The bacterial protein RsfS offers a binder an awkward mix of surfaces. Part of the site is greasy and aromatic, built from Phe46, Trp85, Leu108, Leu111 and Trp112. Close by sit a negative charge, Asp89, and stretches of backbone around Tyr42 and Asn91 that can form hydrogen bonds. A binder has to cover the first part with hydrophobic bulk and still satisfy the second.

The target is ribosomal silencing factor RsfS from Spirochaetota, possibly one domain of it. RsfS proteins are known for binding the large ribosomal subunit and keeping it from joining the small one.

Target sequence: MTDRLKVEEQEIVDISRECAQVLSEKKGLDIVIMDLRCVNSYLDYFLIATGNSRIHCRSMARDAEKFIHSKGLRQRNKPDYESGWIILDFNELIVHIFTHELREYYQLERLWGDATEITY

The binder is a 72-residue miniprotein. Its helix 2 supplies most of the contacts, with help from helix 3 and the loop after it.

Starting binder sequence: MSKLVEEILDEIARKSPLLALIVRRFIRAAYENDDIDDDDIVKEIKKLYERYKDFPGGPVLLELIKSKIINQ

Backbone model:
């Protein structure tokens, strides 16, 4: 076990924090970063944000993509940019951008309520 | 991955893109591990069902369990 694994973990955390700031500057709301590694075998980190419309969510998603691509992470999915729940899958980091209505409906944070929240 | 499994995953994804992503990650990992047999796969899908059955798309996981097509 090596410093490489710890460095990669810290890189993802730093990218998540910076992306949260990008979304905040785009007027995203209720932005949360969750560390799921201790409570889920298939997921590492979530970044969750709310937009005020589907168009706003799409704009937030495009900015998040540009930022995260600039950090060298490969995107694994083709998102549904017109959805009220946009998922950007970068493997270790999954970005969720919801309309307000769907944020309340799914309550994604409660599904792993014992996960660690990361401050940004 | 069989056509029927893909159709079930698409139905899950229409209700919950995240749940479909989790199931796809598991199925991919299971197929890449020669030590995992069909009964192990079904057992893990049952665990996913029990955890996510009240989440949108969760009930559709029963179709994966009933079909045993993950193993075919």
């Amino acid at each position: 076990m090596t410093d490489r694994l710890k460095v990669e973990e810290q890189e993802i955390v730093d990218i998540s924090r910076e992306c949260a700031q990008v979304l905040s500057e785009k007027k995203g709301l209720d932005i949360v970063i969750m560390d799921l590694r201790c409570v889920n075998s298939y997921l590492d980190y979530f970044l969750i944000a709310t937009g005020n419309s589907r168009i706003h969510c799409r704009s937030m998603a495009r900015d998040a993509e540009k930022f995260i691509h600039s950090k060298g992470l490969r995107q694994r999915n083709k998102p549904d940019y017109e959805s009220g729940w946009i998922i950007l899958d970068f493997n270790e980091l999954i970005v969720h951008i919801f309309t307000h209505e769907l944020r309340e409906y799914y309550q994604l944070e409660r599904l792993w309520g014992d996960a660690t929240e990361i401050t940004y | 991955m069989s056509k029927l499994v893909e159709e079930i995953l698409d139905e899950i994804a229409r209700k919950s893109p995240l749940l479909a992503l989790i199931v796809r990650r598991f199925i991919r990992a299971a197929y890449e591990n020669d030590d995992i047999d069909d009964d192990d796969i079904v057992k893990e899908i049952k665990k996913l069902y029990e955890r996510y059955k009240d989440f949108p798309g969760g009930p559709v996981l029963l179709e994966l369990i009933k079909s045993k097509i993950i193993n075919q």

Structures and verdicts alike are computed: each judgment on binding rests on a predicted score for the interface, not on an experiment. Each design changes the reference, meaning the best design so far, and replaces it only if it is predicted to be better.

### Design 1: Val5Ile/Ser16Asn

Binder Val5, in helix 1, has no steady contact with the target. Ser16, in the loop before helix 2, just grazes target Trp85. Both changes keep the general character of the side chain.

This design outperforms the starting binder in silico by a plain margin, so both changes carry forward. The contacts do not explain why. Ile5 still touches nothing steadily, Asn16 still only grazes Trp85, and binder Phe55 even loses its packing on Trp85, Tyr106 and Leu108.

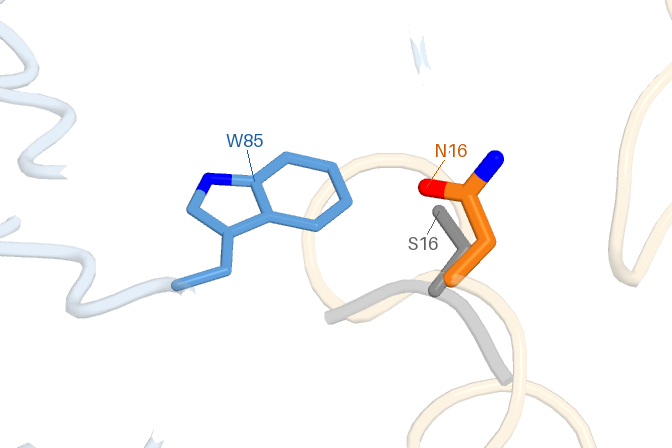
Ser16Asn near target Trp85, with the old side chain in gray, the new one in orange and the target in blue. Throughout, dashed lines are the polar contacts of just the one model drawn; the text counts only contacts that most of the models share.

### Design 2: Arg25Gln/Arg51Trp/Phe55Tyr

Arg25, in helix 2, forms a salt bridge with target Asp89, hydrogen-bonds to the backbone of Tyr42 and Asn91, and packs on Asn91. Arg51, in helix 3, lightly touches Val39, Leu111 and Trp112. Phe55, in the loop beyond, packs on Leu111.

The modelled interaction gets much weaker, and the reference stays. The model no longer places the binder with confidence, so there are no new contacts to read. A likely factor is that glutamine is uncharged and cannot replace the salt bridge to Asp89, though three changes came together.

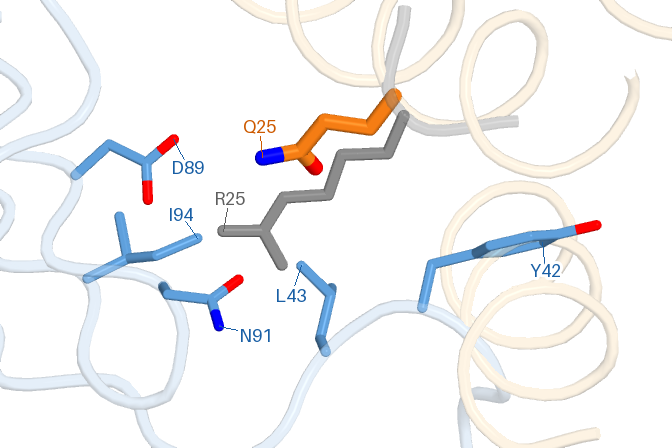
Arg25Gln laid onto the earlier pose, near target Tyr42, Asp89 and Asn91.

### Design 3: Arg25Trp/Tyr52His

Here Arg25 changes again, with the same target partners as before. Tyr52, in helix 3, hydrogen-bonds to target Asn40 and packs on Leu111 and Trp112.

The pair is predicted to impair binding severely, and the reference is kept. Again no reliable placement emerges. Tryptophan brings bulk but no positive charge for Asp89, which may be part of the trouble; the share due to His52 cannot be separated.

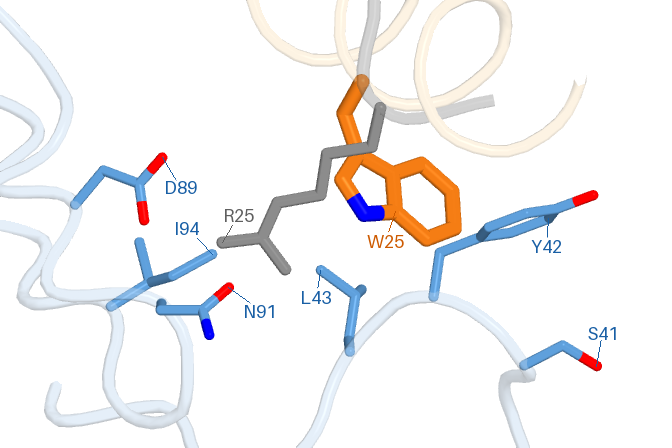
Arg25Trp laid onto the earlier pose, near target Tyr42, Asp89 and Asn91.

### Design 4: Pro17Leu/Leu18Val

These neighbors open helix 2. Pro17 packs on target Trp85 and Ile87. Leu18 reaches into the greasy patch, against Phe46, Trp85, His96, Leu108 and Trp112.

In silico, the design underperforms the reference by a wide margin and is dropped. Its pose is too uncertain to give contacts. Valine is shorter than leucine and probably fills the patch less well, but the change at Pro17 may matter just as much.

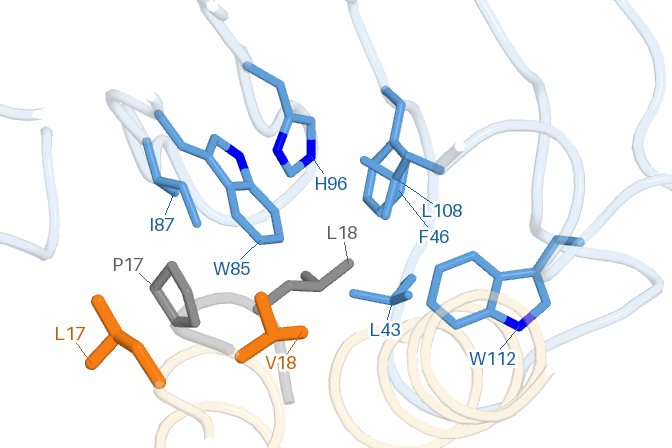
Pro17Leu/Leu18Val laid onto the earlier pose, near target Phe46, Trp85, Leu108 and Trp112.

### Design 5: Asn16Ser/Leu48Lys/Pro56Val

Asn16 returns to the serine of the starting binder, giving up its light touch on Trp85. Leu48, in helix 3, brushes target Tyr42. Pro56, in the loop after that helix, packs on Tyr105 and Tyr106.

The trio is expected to hurt binding badly, so the reference stands. The prediction does not settle on a trustworthy arrangement. Losing proline's compact ring beside two tyrosines is one plausible cost, but nothing here isolates it.

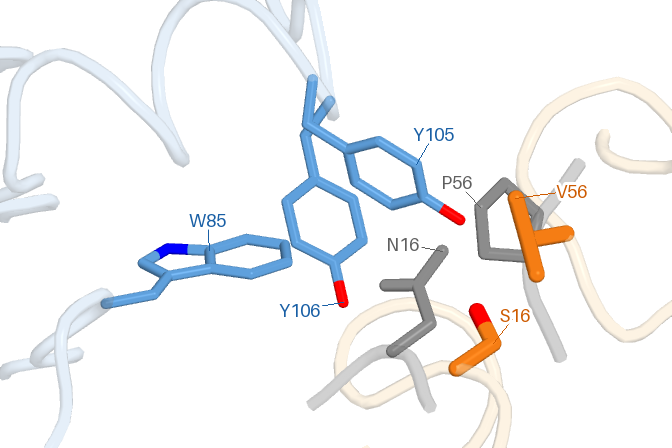
Asn16Ser and Pro56Val laid onto the earlier pose, near target Trp85, Tyr105 and Tyr106.

### Design 6: Leu21Asn/Leu48Lys

Leu21, in helix 2, packs on target Asp89 and Ile94. Leu48 again becomes lysine, at the spot that brushes Tyr42.

This design is predicted to bind far worse, and neither change is kept. With the pose in doubt, the new contacts are unknown. Both changes put a polar side chain where a greasy one had been, which probably weakens the hydrophobic packing.

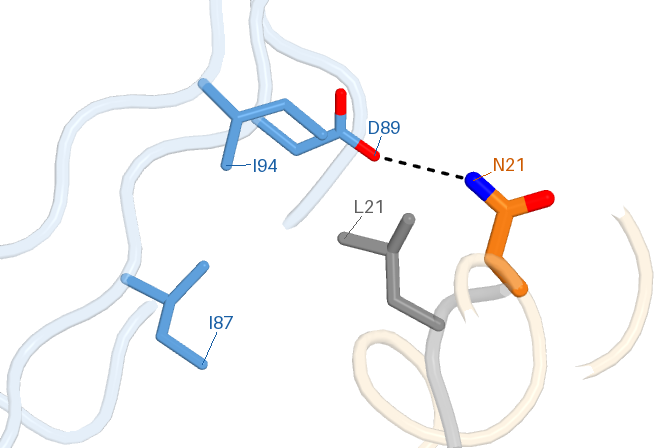
Leu21Asn near target Ile87, Asp89 and Ile94.

### Design 7: Leu21His/Arg51Tyr

Leu21 changes once more, away from its packing on Asp89 and Ile94. Arg51, which lightly touches Val39, Leu111 and Trp112, becomes an uncharged aromatic.

The modelled interaction weakens drastically, leaving the reference in place. No dependable interface is predicted. Histidine is more polar than leucine and may suit the contact with Ile94 poorly, though the loss of Arg51 could also contribute.

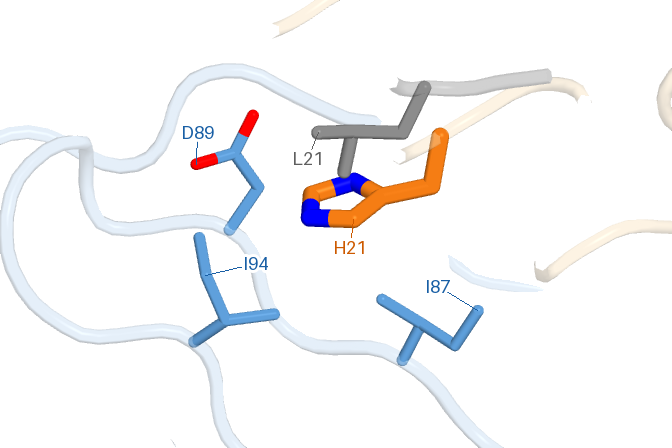
Leu21His near target Ile87, Asp89 and Ile94.

### Design 8: Arg25Tyr/Tyr52Arg

This design puts a tyrosine in place of Arg25, the partner of Asp89, and an arginine in place of Tyr52, which bonds to Asn40 and packs on Leu111 and Trp112.

It is predicted to be much worse than the reference, which remains unchanged. The model gives no clear binding arrangement. The positive charge added at position 52 probably does not make up for the one removed beside Asp89.

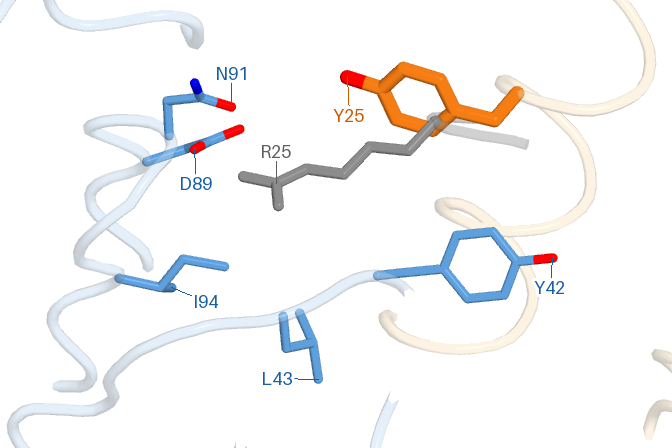
Arg25Tyr laid onto the earlier pose, near target Tyr42, Asp89 and Asn91.

### Design 9: Glu44Lys/Tyr52Trp

Glu44, in helix 3, barely reaches target Tyr42. Tyr52, further along the same helix, hydrogen-bonds to Asn40 and packs on Leu111 and Trp112.

The pair is predicted to improve binding by a large margin, and both changes join the reference. Trp52 keeps its packing on Leu111 and Trp112 and now hydrogen-bonds to Tyr42 instead of Asn40. Lys44 has no steady contact. Elsewhere, Leu48 packs on Tyr42, Arg51 on Trp112 and Phe55 on Tyr106, while Leu18 and Ile22 leave Trp112 and Leu21 leaves Ile94. Tryptophan's larger aromatic surface is a likely contributor, but Lys44 arrived with it.

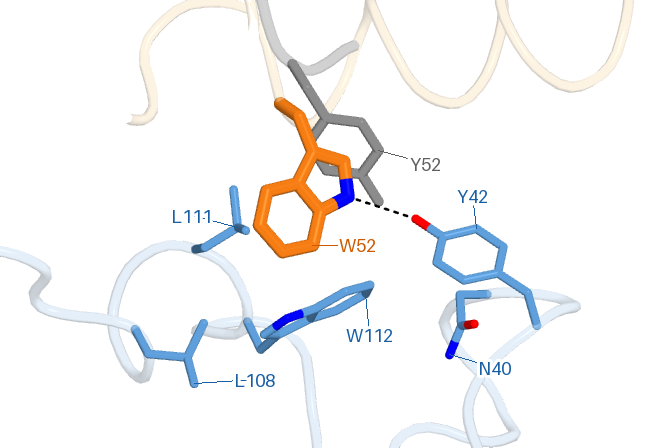
Tyr52Trp near target Asn40, Tyr42, Leu111 and Trp112.

### Design 10: Arg25Val/Arg28Trp

In the new reference, Arg25 still forms its salt bridge with Asp89 and its hydrogen bonds to the backbone of Tyr42 and Asn91. Arg28, also in helix 2, has no steady target contact.

The design underperforms heavily in silico, and the reference holds. Its predicted placement cannot be trusted. Valine's side chain can form neither a salt bridge nor a hydrogen bond, a likely reason for much of the loss, although Trp28 adds its own unknown.

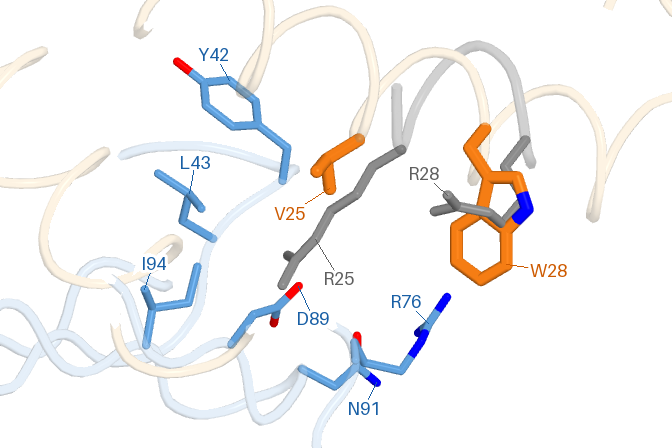
Arg25Val/Arg28Trp laid onto the earlier pose, near target Tyr42, Asp89 and Asn91.

### Design 11: Arg25Tyr/Phe26Trp

Arg25 is paired here with its neighbor Phe26, which packs on target Tyr42.

Binding is predicted to be far worse, so the reference is untouched. The computed complex is again too uncertain to interpret. Tyrosine can hydrogen-bond but carries no positive charge for Asp89, which fits the loss; whether Trp26 does harm of its own is unclear.

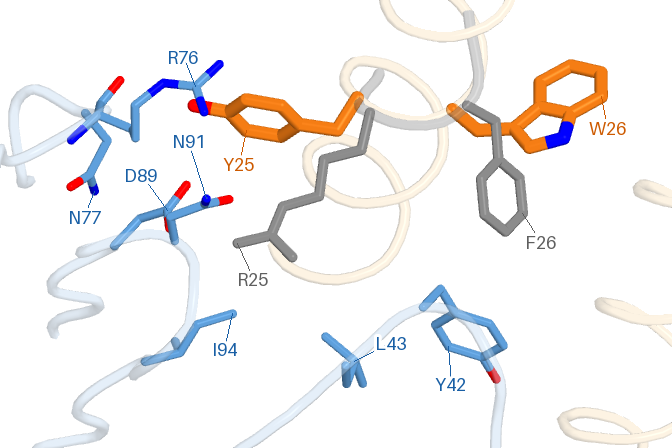
Arg25Tyr/Phe26Trp laid onto the earlier pose, near target Tyr42, Asp89 and Asn91.

### Design 12: Asp10Asn/Phe26Leu/Phe55Lys

Asp10, in helix 1, has no steady target contact. Phe26 packs on Tyr42. Phe55 now packs on Tyr106, Leu108 and Leu111.

The trio is expected to hurt binding, plainly but less than many earlier designs, and the reference stays. This time the pose is readable. Leu26 still packs on Tyr42, and Lys55 packs on Tyr105 and hydrogen-bonds to its backbone. Leu21 regains Ile94 and Lys44 bonds to Ser41, but Trp52 loses its bond to Tyr42. Lysine probably covers the greasy surface of Leu108 and Leu111 less well than phenylalanine does.

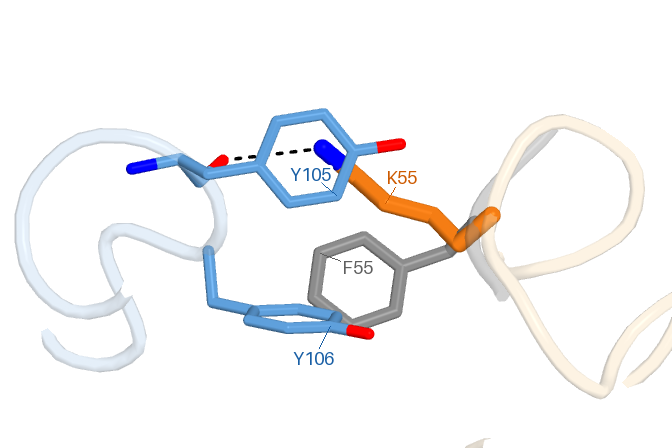
Phe55Lys near target Tyr105 and Tyr106, with the old binder laid onto the new pose.

### Design 13: Lys15Asp/Leu48Pro

Lys15, at the end of helix 1, hydrogen-bonds to target Tyr106 through its own backbone. Leu48, in helix 3, packs on Tyr42.

The modelled interaction becomes much weaker, and the reference is retained. No convincing pose is found. Proline tends to disrupt a helix, so Pro48 may disturb the one that carries Trp52; reversing the charge at position 15 could also matter.

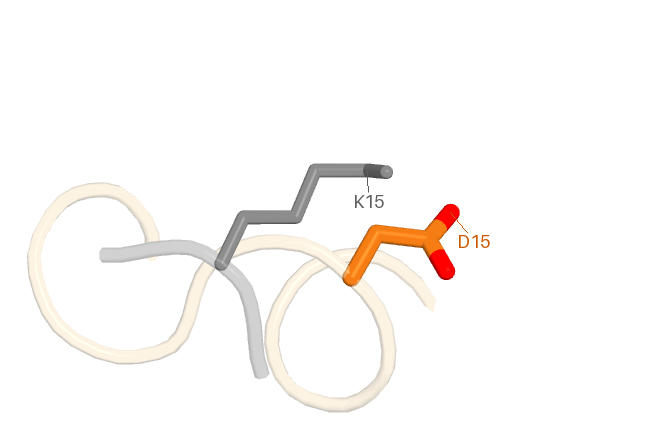
Lys15Asp laid onto the earlier pose, with no target residue close enough to be drawn.

### Design 14: Leu21Ile/Asp34Pro/Phe55Tyr

Leu21 packs on Asp89. Asp34, in a loop, has no steady target contact. Phe55 packs on Tyr106, Leu108 and Leu111.

This design is predicted to bind better than the reference by a plain margin, and all three changes are adopted. Tyr55 keeps all the packing of phenylalanine, and its side chain adds a hydrogen bond to the backbone of Tyr106. Ile21 packs on Ile87 instead of Asp89, and Pro34 touches nothing steadily. The added hydrogen bond is a plausible help, but the three changes are not separated.

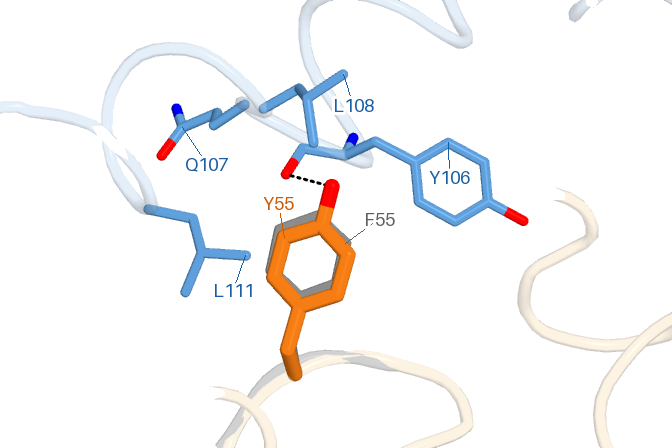
Phe55Tyr near target Tyr106, Leu108 and Leu111.

### Design 15: Phe26Val/Trp52Tyr/Glu63Lys

Phe26 packs on Tyr42. Trp52 hydrogen-bonds to Tyr42 and packs on Leu111 and Trp112. Glu63, in helix 4, has no steady target contact.

Together the changes are predicted to impair binding greatly, and the reference remains. Val26 still packs on Tyr42, and Tyr52 still packs on Leu111 and Trp112 but without the hydrogen bond. Lys63 makes no steady contact. Ile22 and Leu48 move off Tyr42, and Arg51 loses its bond to the backbone of Val39. Two smaller side chains probably cover less of the target.

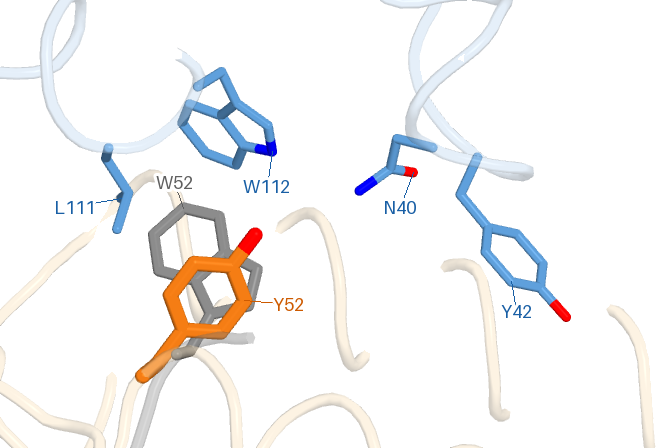
Trp52Tyr near target Asn40, Tyr42, Leu111 and Trp112.

### Design 16: Lys15Glu/Phe26Val

Lys15 contributes its backbone hydrogen bond to Tyr106, and Phe26 its packing on Tyr42.

The design underperforms the reference in silico, by a plain rather than a large margin, and is set aside. Both contacts survive in the model, but Trp52 loses its hydrogen bond to Tyr42. Valine is smaller and not aromatic, so it probably packs less fully on Tyr42; the charge reversal at position 15 may also count.

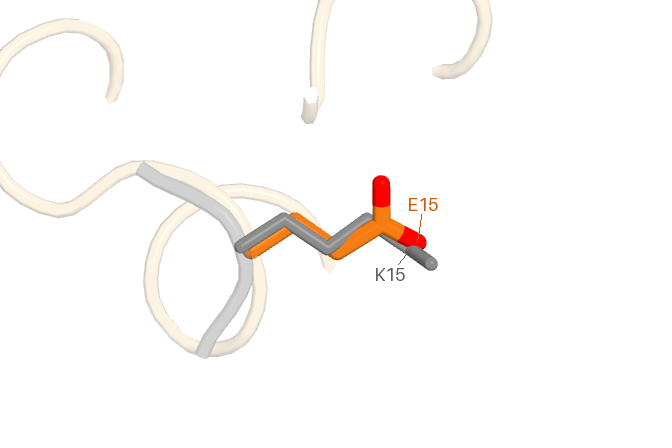
Lys15Glu, with no target residue close enough to be drawn.

### Design 17: Phe26Val/Lys44Glu

Phe26 packs on Tyr42. Lys44 has no steady target contact, and this change restores the glutamate of the starting binder.

Binding is predicted to be much worse, and the reference stays. Val26 keeps its packing and Glu44 only grazes Tyr42, while Ile21 gains contact with Asp89. Arg51 loses its salt bridge with Asp114 and its bond to the backbone of Val39, and Trp52 its bond to Tyr42. These lost polar contacts probably account for part of the drop.

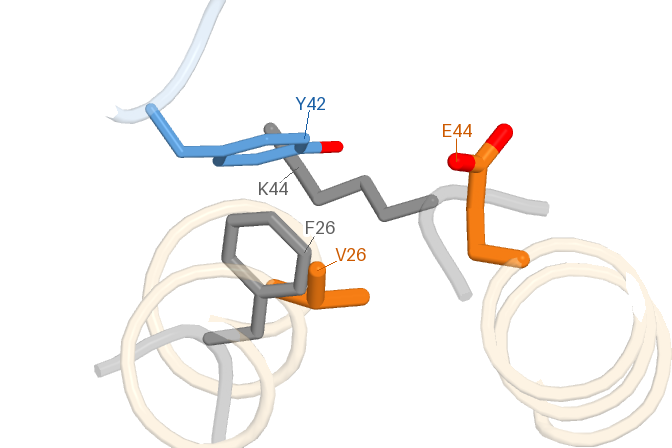
Phe26Val/Lys44Glu near target Tyr42.

### Design 18: Ile27Leu/Trp52Tyr

Ile27, in helix 2, has no steady target contact. Trp52 bonds to Tyr42 and packs on Leu111 and Trp112.

The pair is expected to hurt binding a great deal, so the reference is kept. Tyr52 retains its packing but hydrogen-bonds to Asn40 rather than Tyr42. Leu27 still touches nothing steadily. Leu18 and Ile22 gain Trp112 and Arg25 packs on Tyr42, yet Ile22 and Leu48 leave Tyr42 and Arg51 loses the backbone of Val39. Tyrosine's smaller aromatic surface is a likely factor.

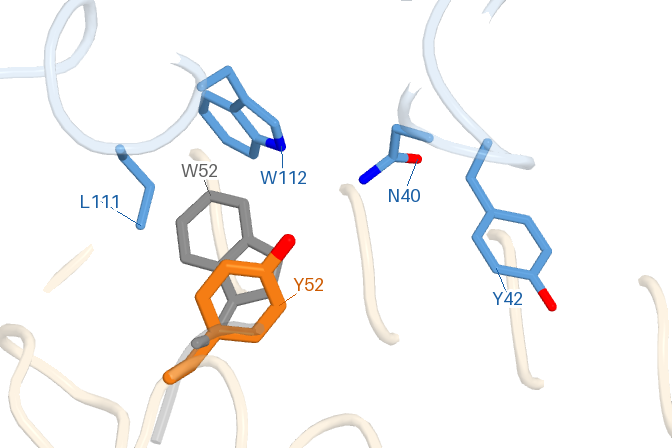
Trp52Tyr near target Asn40, Tyr42, Leu111 and Trp112.

### Design 19: Phe26Val/Glu63Lys

Phe26 packs on Tyr42, and Glu63 has no steady target contact.

The modelled interaction is far weaker than the reference's, and neither change is kept. Val26 now has no steady contact, nor does Lys63. Arg51 loses its packing on Trp112, its salt bridge with Asp114 and its bond to the backbone of Val39. Valine is probably too small to replace phenylalanine against Tyr42.

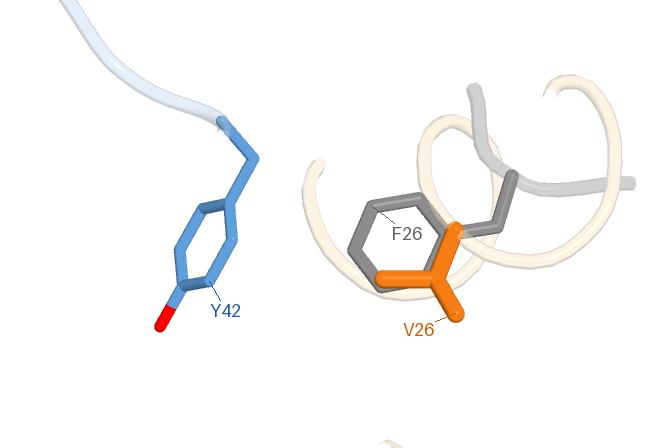
Phe26Val near target Tyr42.

### The best design

The best design overall is Design 14, predicted to bind far better than the starting binder. It carries Val5Ile, Ser16Asn, Leu21Ile, Asp34Pro, Glu44Lys, Tyr52Trp and Phe55Tyr.

Final binder sequence: MSKLIEEILDEIARKNPLLAIIVRRFIRAAYENPDIDDDDIVKKIKKLYERWKDYPGGPVLLELIKSKIINQ

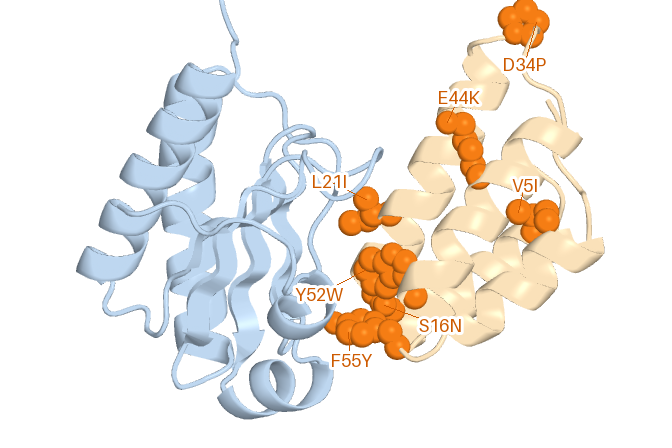
The whole final complex, with the target in pale blue, the binder in pale orange and the side chains that differ from the start as orange spheres.

### What this target wants from a binder

The predictions favor a greasy core with a few well-placed polar contacts. Position 25 calls for arginine, which pairs with Asp89 and bonds to the backbone of Tyr42 and Asn91. Glutamine, tryptophan, tyrosine and valine all came with large predicted losses, though always beside another change.

Position 52 favors a large aromatic side chain on Leu111 and Trp112, and tryptophan looks better than tyrosine. Designs with histidine or arginine there did badly, but Arg25 was altered too. Position 55 also suits an aromatic: tyrosine appears in the best design and in one poor one, where Arg25 and Arg51 changed as well, while lysine came with a loss.

Position 26 favors phenylalanine against Tyr42. Every design with valine there fell short, and so did those with leucine or tryptophan, all in company. Position 21 favors leucine or isoleucine over asparagine or histidine. Leu18, Pro17 and Pro56 are best left to their packing, and Leu48 is better not made lysine or proline.

Arg51 seems worth keeping for Asp114 and the backbone of Val39, and Lys15 is safer than an acidic residue. The gains that came with positions 5, 16, 34 and 44 have no clear explanation in the contacts, so they are weaker guides.